# Designing a minibinder for a plant invertase/pectin methylesterase inhibitor

Our target is a plant invertase/pectin methylesterase inhibitor from Trifolieae.

Target sequence: MVSDILQNATNTLNYIQVLVSQTKDLQLQRKLSICAETYIPLVKTVLPQAIDSINQKKYGLAAYSMVYIGKEIDSCNKQFSSSPLGDRTSFLHKLLDIAAAILKQLISG

Starting binder: MSREAARRLRRIVEEALRRGLVSEDQARRFLEALDEGDLDRMKDVALDFPDRDVRRRVHPILVAEAQ

Modelled complex:
């Protein structure tokens, strides 16, 4: 579940970076660069830490991290009236929502 | 929670309040949870902060203290 989220986030980051390199519109390029800056720590740090939390059975912390990642993705998308990322972000958000729900059911107090 | 983490979180949220980046109610609820050491309530309040940069500054501190 969360490893699939990491893979999808990584693929999305790679796609964003391709778009940054191809875009000639400076305003659009700047917005895409902000999205890349958003995804880099999610891929490099936040998602690996969430996986580690799950391995330690800290399911509440992992669920919090899934919701946090969703907020970051939304902030990237809110910059665009029509997102250049297509369905990628809505699909990733659905995976995050499913993961958070499952993790919340696994919480042991 | 470490005293250093609590001091950093308080500074971040109080600064955010002064800059209008969080509502007065959100700041109050977060700081009340902070004074009680209630990490779960702090996380819940922080997720609803509207400002991206405030959320990004708070997130790593909360994760480190919850581990």
């Amino acid at each position: 579940m969360v490893s699939d989220i990491l893979q999808n986030a990584t693929n999305t980051l790679n796609y964003i970076q391709v778009l940054v390199s191809q875009t000639k519109d400076l305003q659009l390029q700047r917005k895409l660069s902000i999205c890349a800056e958003t995804y880099i720590p999610l891929v490099k740090t936040v998602l690996p830490q969430a996986i580690d939390s799950i391995n330690q059975k800290k399911y509440g912390l992992a669920a919090y991290s899934m919701v946090y990642i969703g907020k970051e993705i939304d902030s990237c998308n809110k910059q665009f009236s029509s997102s250049p990322l297509g369905d990628r972000t809505s699909f990733l958000h659905k995976l995050l929502d499913i993961a958070a729900a499952i993790l919340k059911q696994l919480i042991s107090g | 929670m470490s005293r250093e983490a609590a001091r950093r979180l308080r500074r971040i949220v109080e600064e955010a309040l002064r800059r209008g980046l969080v509502s007065e109610d959100q700041a109050r609820r977060f700081l009340e949870a902070l004074d009680e050491g209630d990490l779960d309530r702090m996380k819940d309040v922080a997720l609803d902060f509207p400002d991206r940069d405030v959320r990004r500054r708070v997130h790593p501190i909360l994760v480190a203290e919850a581990q």

Every structure and outcome we discuss is a computed prediction, not a measurement.

## 1. V63K

We set the V63K variant against the starting design, and its predicted binding is far inferior. V63, on the binder's fourth helix, rests against the target's L61. With lysine there, the model cannot place the binder reliably, so we have no new contacts to inspect. A long, charged side chain is plausibly a poor partner for leucine. We keep the starting design.

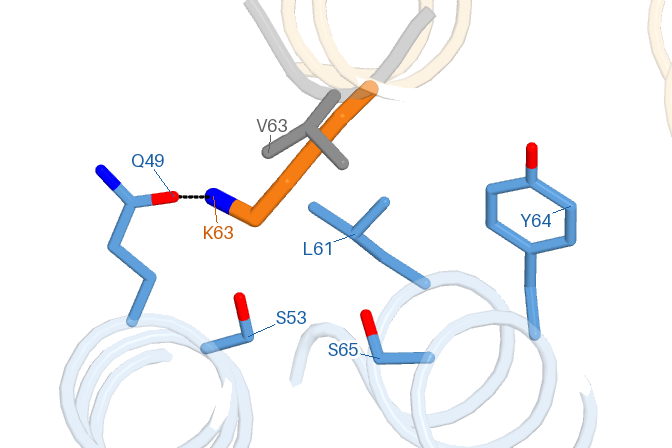
V63K near the target's L61 and Y64, with the old side chain in gray, the new one in orange and target residues in blue. Dashes in these pictures mark polar contacts in a single prediction; the text counts only contacts that most of the models share.

## 2. R55F

When R55F is applied, binding to the target should weaken sharply. R55, also on helix 4, lies along the target's K71 and hydrogen-bonds to its backbone, forms a salt bridge with E72 and hydrogen-bonds to S75. Phenylalanine's ring can make none of those polar bonds, and no dependable complex emerges. We can't tell whether the lost bonds or the rigid bulk is responsible.

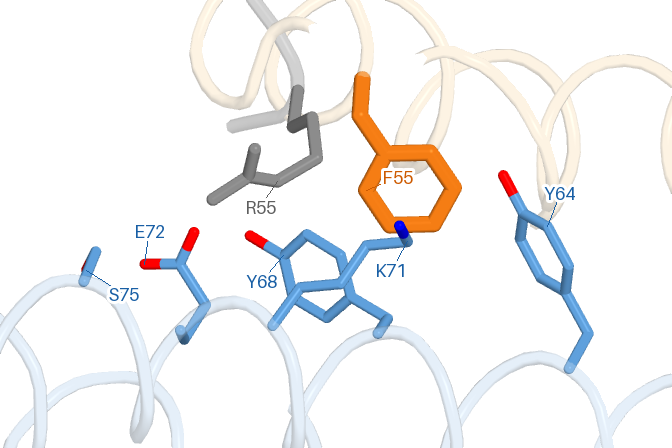
R55F beside the target's Y68, K71, E72 and S75.

## 3. R56D

Here we model R56D, and it appears to impair binding. The binder's R56 leans against the target's E72 and forms a salt bridge with it. Aspartate finds a hydrogen bond to the target's Y68, but it also puts a negative charge next to E72. We have traded attraction for repulsion, and the new bond apparently doesn't cover the cost.

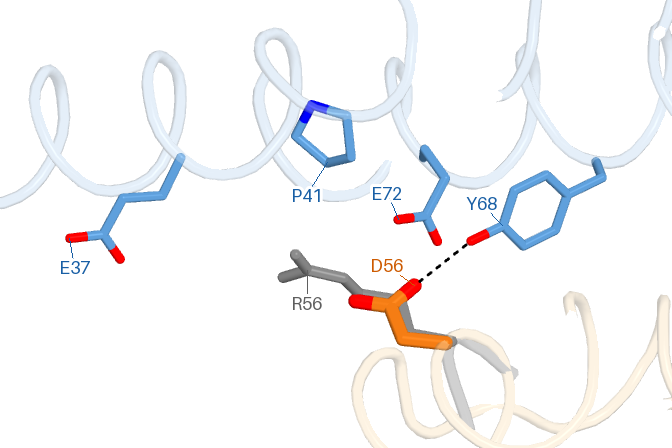
R56D with the target's Y68 and E72.

## 4. L47W

If the binder takes on L47W, its engagement with the target will likely be severely impaired. L47 sits on helix 3 and nestles among the target's Y64, V67 and Y68, a hydrophobic patch well suited to leucine. With tryptophan, the prediction settles on no trustworthy arrangement. Tryptophan is hydrophobic too, so I suspect the trouble is its size and shape.

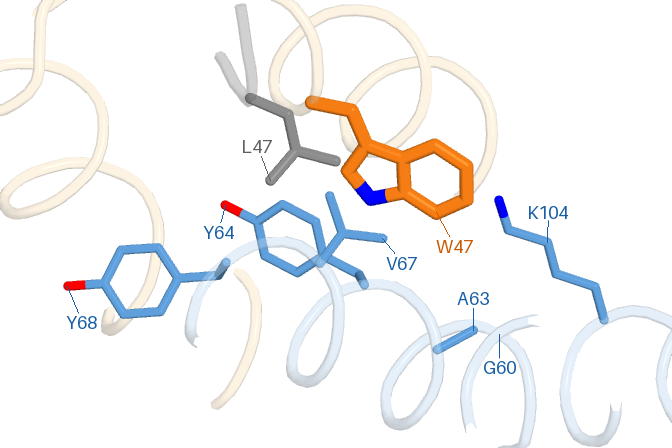
L47W among the target's Y64, V67 and Y68.

## 5. H59D

For H59D, the model predicts essentially unaltered binding. H59, on the binder's helix 4, touches the target's V46, Y64 and Y68 and hydrogen-bonds to Y64. Aspartate keeps a hydrogen bond to Y64 and the contact with Y68, but no longer reaches V46. This suggests that the histidine ring is dispensable. With no gain, though, the starting design remains the best design so far.

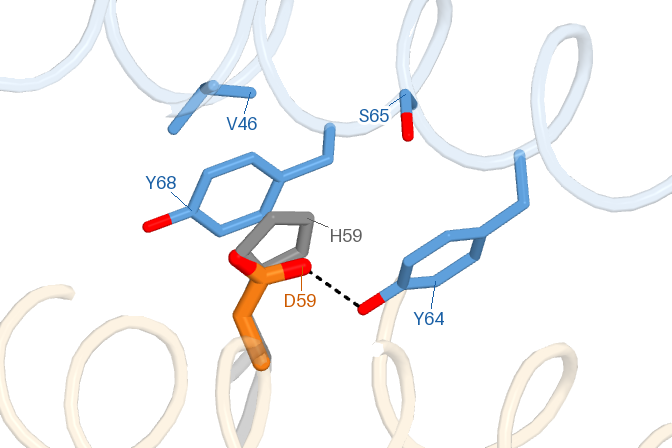
H59D near the target's V46, Y64 and Y68.

## 6. R55Y

The binder bearing R55Y is predicted to engage the target far less tightly than the best design so far. Tyrosine lies against the target's Y68, K71 and E72 and keeps the hydrogen bond to the K71 backbone, but arginine's bonds to E72 and S75 are gone.

Look at the neighbors. The binder's R52 takes up bonds to E72 and S75, and its L47 backbone hydrogen-bonds to K71. Meanwhile, its D48 loses a salt bridge with K71, and H59 leaves the target's V46. The ring seems to fit only by rearranging the interface, and the new contacts don't make up for it.

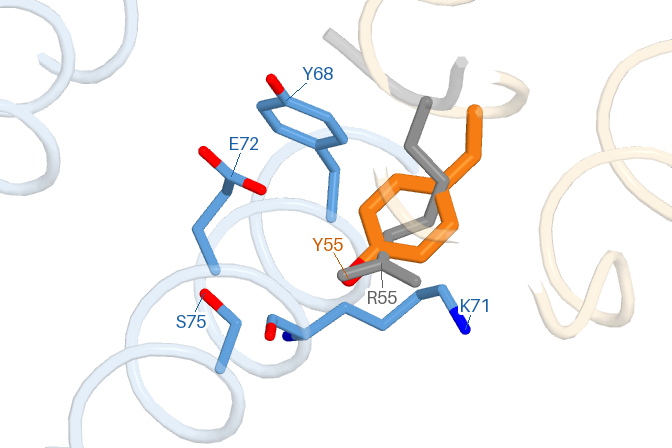
R55Y against the target's Y68, K71, E72 and S75.

## 7. L47Y

We compare L47Y with the best design so far, and its computed binding is much poorer. Leucine's fit against the target's Y64, V67 and Y68 again gives way to a complex too uncertain to read. Tryptophan and tyrosine now point the same way: this patch probably lacks room for a broad, flat ring.

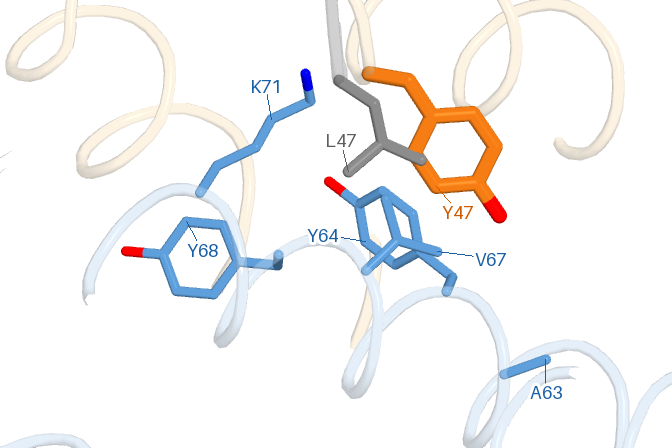
L47Y beside the target's Y64, V67 and Y68.

## 8. L47R and A66V

With L47R and A66V together, the hold on the target should weaken greatly. Arginine brings a charge to leucine's hydrophobic patch at the target's Y64, V67 and Y68. Valine adds a branch where the binder's A66, late in helix 4, meets the target's L61. The model finds no convincing placement. Either change could be disruptive, and this variant cannot separate them.

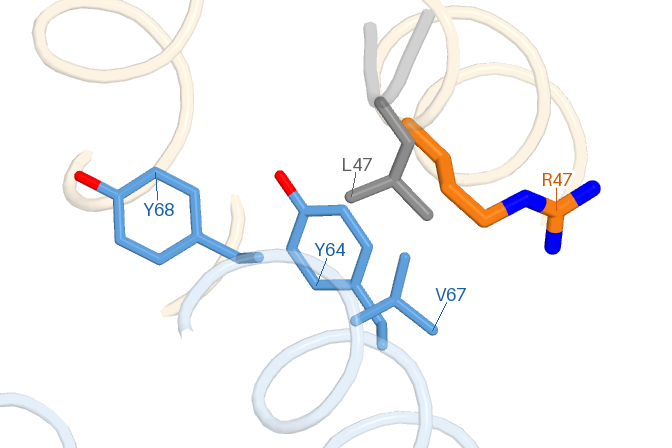
The L47R change, with the target's Y64, V67 and Y68.

## 9. A66L

This time we model A66L, and it appears to impair binding severely. Alanine touches the target's L61, while leucine reaches both L61 and Y64, and the binder's V63 now meets Y64 as well. Locally, that looks attractive. But farther along the helix, R56 loses its salt bridge with the target's E72, and H59 loses touch with V46. My inference is that the larger side chain shifts how the whole helix sits.

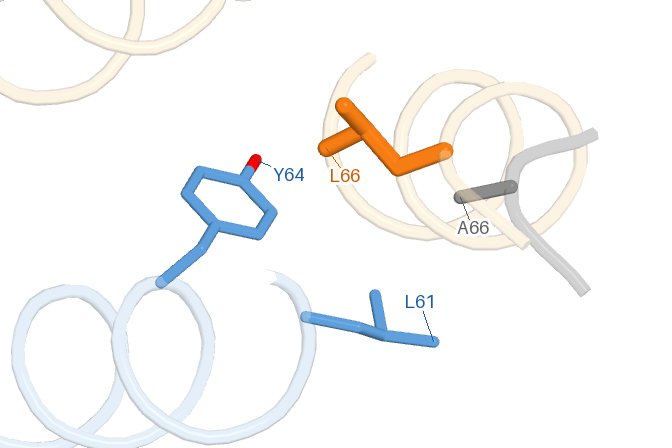
A66L next to the target's L61 and Y64.

## 10. R56V and Q67N

If the binder takes on R56V and Q67N, its engagement will likely be weaker. V56 only grazes the target's Y68 and E72, and arginine's salt bridge is gone. At the binder's tail, residue 67 trades contact with the target's L61 for a hydrogen bond to K58, in a loop. The binder's R52 also settles against the target's T38 and pairs with E72. Losing R56 is a reasonable suspect, given R56D, but neither change is isolated here.

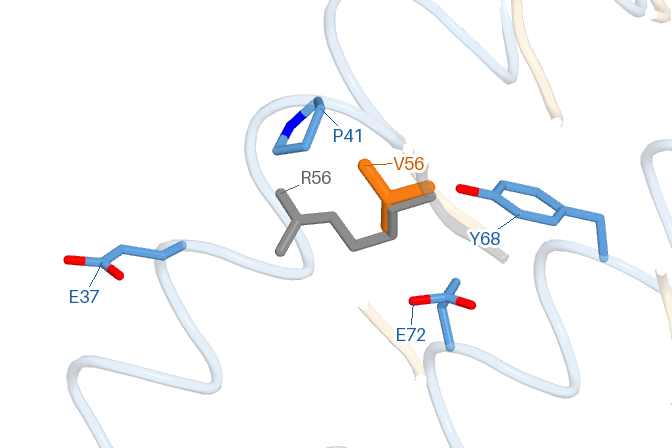
The R56V change, with the target's Y68 and E72.

## 11. R55M

For R55M, the prediction is impaired binding. Methionine gives up arginine's bonds to the target's K71, E72 and S75 and lies against Y64 and Y68 instead, while the binder's H59 loses contact with V46. The setback is smaller than with either aromatic ring, perhaps because a flexible chain is easier to accommodate. We stay with the starting design.

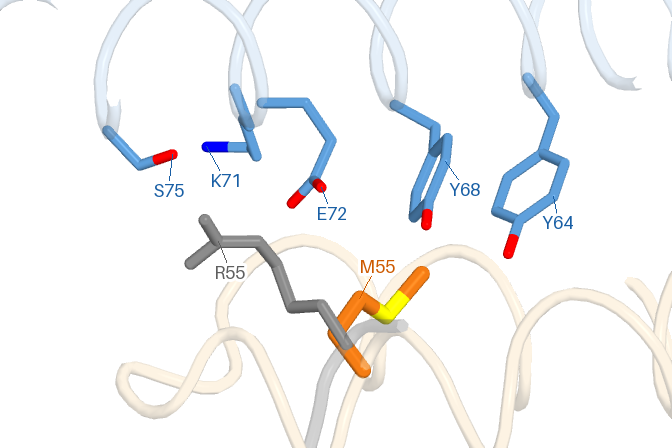
R55M among the target's Y64, Y68, K71, E72 and S75.

## 12. R55G and A66D

The binder bearing R55G and A66D is predicted to engage the target more tightly than the best design so far. Glycine has no side chain, so arginine's bonds vanish and only a faint contact with the target's Y68 remains. D66 touches the target's L61, as alanine did. The binder's R52 gives up its hydrogen bond to the target's T38 and forms a salt bridge with E72.

So R55 is not indispensable. Perhaps emptying that position relieves crowding, whereas phenylalanine, tyrosine and methionine keep the bulk while losing polar bonds. The contacts don't fully explain the gain, and we can't credit either change alone. We carry both forward.

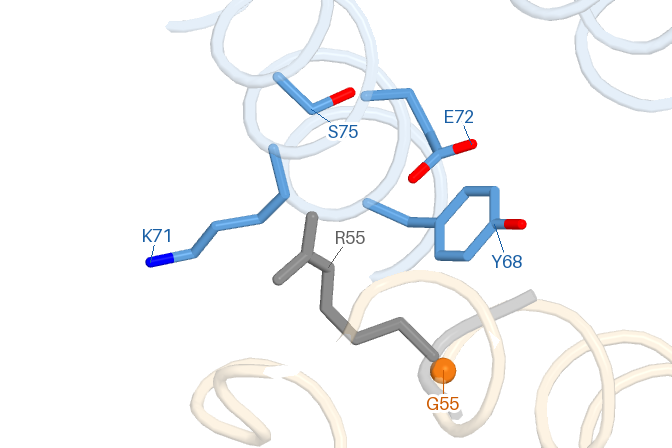
The R55G change, with the target's Y68, K71, E72 and S75.

## 13. R56K and Q67W

We set R56K with Q67W against this new best design, and its predicted binding is inferior. Lysine preserves arginine's contact and salt bridge with the target's E72. In the best design so far, Q67 touches the target's L61 and makes a backbone hydrogen bond to K58. Tryptophan loses that bond and spreads across the target's D52, S53, Q56 and L61. That ring may suit a largely polar surface poorly, or lysine may be an imperfect stand-in for arginine.

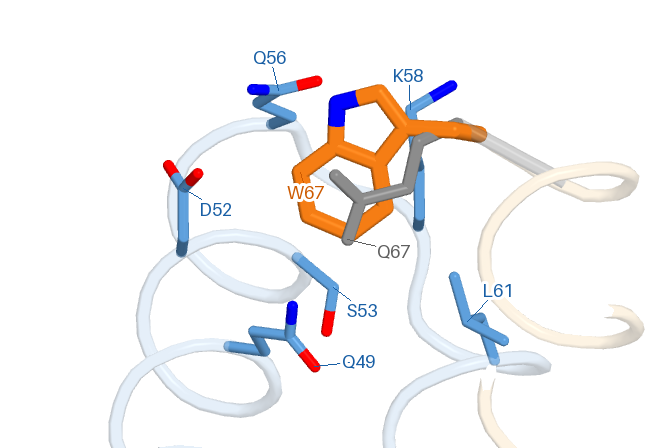
The Q67W change, with the target's D52, S53, Q56, K58 and L61.

## 14. R52V

When R52V is applied, binding should weaken. The binder's R52, early in helix 4, now forms a salt bridge with the target's E72 and rests against S75. Valine touches both, but has no charge to offer. The binder's D48 also loses its salt bridge with the target's K71, and R56 no longer lies snugly against E72. R52 seems to help hold this whole charged region together.

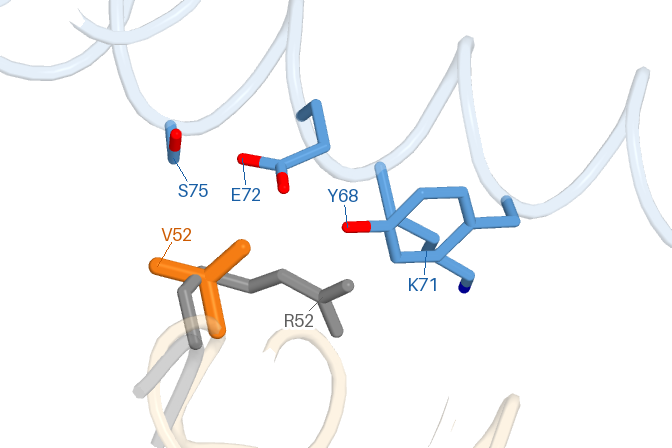
R52V near the target's K71, E72 and S75.

## 15. K43M

Now we model K43M, and it appears to impair binding. K43, on the binder's helix 3, lies against the target's Y64, and methionine does the same, so the contacts don't explain the loss. Lysine can offer its carbon chain to a ring while keeping its charged tip in water, and that charge may matter in a way we can't see here.

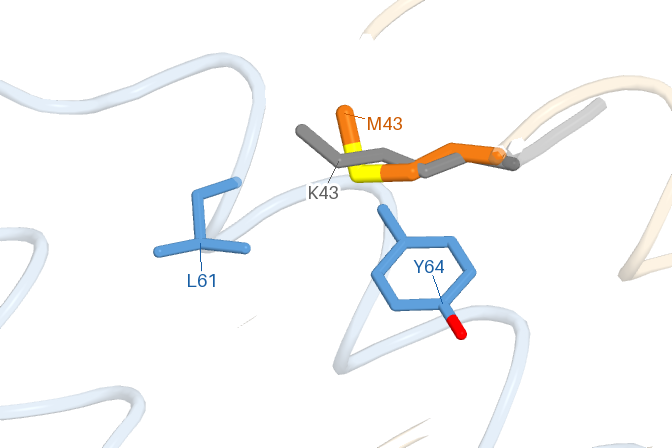
K43M beside the target's L61 and Y64.

## 16. V63S and Q67M

If the binder takes on V63S and Q67M, its engagement will likely be greatly impaired. Where valine rests against the target's L61, serine merely brushes L61 and Y64. Methionine keeps residue 67's contact with L61 but loses the backbone hydrogen bond to K58, and the binder's H59 again leaves the target's V46. Less hydrophobic cover over L61 is a plausible cause, though the two changes are confounded. We keep neither.

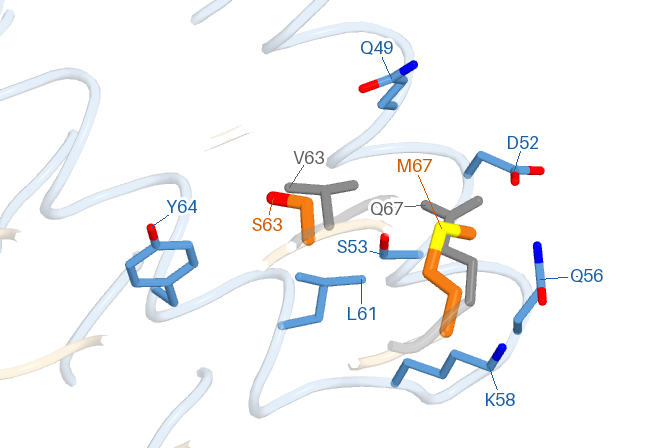
V63S and Q67M around the target's K58, L61 and Y64.

## 17. H59Q

For H59Q, the model predicts improved binding. Glutamine stays against the target's Y64 and Y68, without histidine's hydrogen bond to Y64 or its contact with V46. Notice that the design improves while shedding contacts, so they alone don't explain it. A flexible, neutral side chain may settle more comfortably against the tyrosines. Together with H59D, this suggests that reaching V46 isn't essential. We carry H59Q forward.

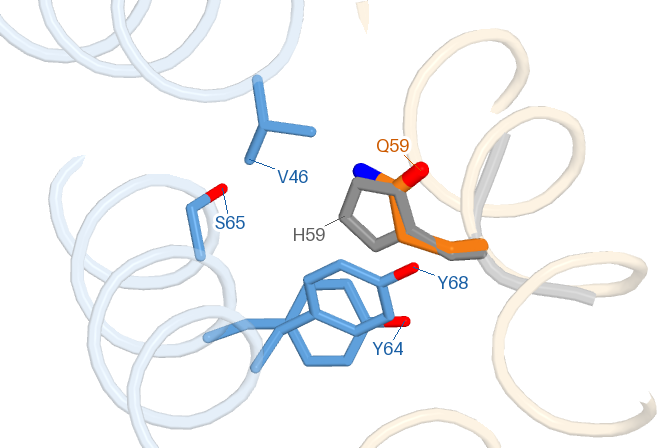
H59Q with the target's V46, Y64 and Y68.

## 18. K43T and D66S

The binder bearing K43T and D66S is predicted to engage the target far less tightly than the best design so far. Threonine shortens the side chain that reaches the target's Y64. Serine replaces D66, which in our current design touches the target's L61 and makes a backbone hydrogen bond to K58. The resulting complex is too uncertain to interpret, and this variant alone can't tell us which change is responsible.

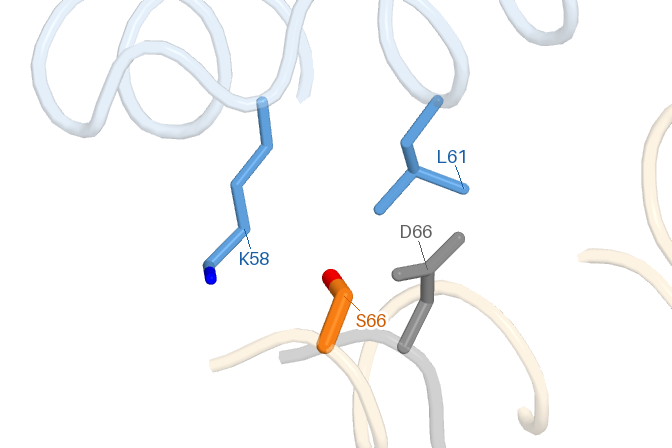
The D66S change, with the target's K58 and L61.

## 19. D66S

We set D66S alone against the best design so far, and its predicted binding is superior. Serine keeps the contact with the target's L61, although the backbone hydrogen bond to K58 goes. A small, uncharged residue is probably a more comfortable neighbor for leucine than aspartate is. It also avoids the bulk that seemed to trouble A66L. This result points to K43T as the damaging change in the previous variant, at least alongside serine. We keep D66S.

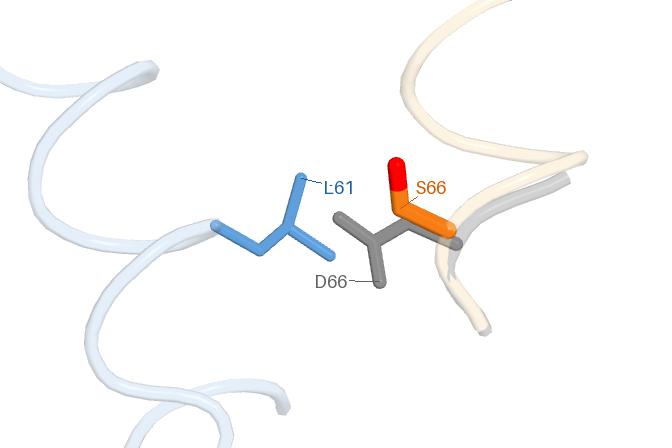
D66S against the target's L61.

## What this target wants from a binder

That variant is our best design overall. It differs from the start by R55G, H59Q and A66S, its modeled interface is confident, and its predicted binding is far better than the starting design's.

Final binder: MSREAARRLRRIVEEALRRGLVSEDQARRFLEALDEGDLDRMKDVALDFPDRDVGRRVQPILVAESQ

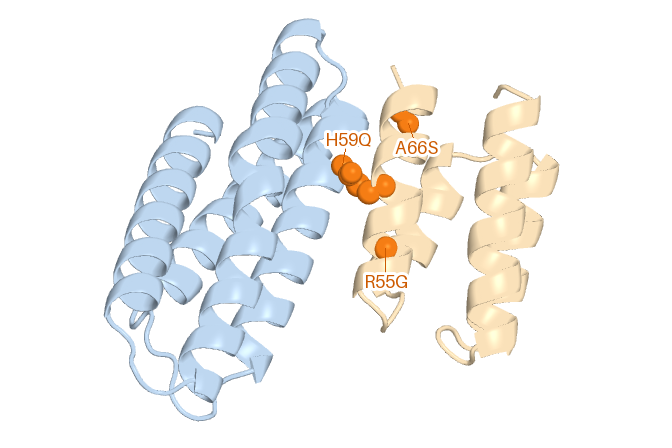
The whole final complex, with the target in pale blue, the binder in pale orange and the side chains that differ from the start as orange spheres.

The predictions favor a close fit around the target's Y64, V67 and Y68. On the binder, that means leucine at 47, lysine at 43 against Y64, and glutamine at 59 against both tyrosines. Aromatic rings at 47 fare very badly, and even methionine at 43 is a step down.

They also favor complementary charges, with the binder's D48 facing the target's K71, and its R52 and R56 facing E72. Avoid an acid at 56 or stripping the charge from 52. At 55, the best designs have glycine, although it never appears as a lone change, while rings and methionine do worse than the original arginine.

Near the target's L61, the predictions favor a small, neutral serine at binder position 66 over aspartate, and they disfavor leucine. V63 and Q67 are not among the final design's main contacts, but every variant that replaces either does worse, mostly in paired changes. Above all, the predictions argue against adding bulk just to touch more of this target, because a well-seated binder can do better with less contact.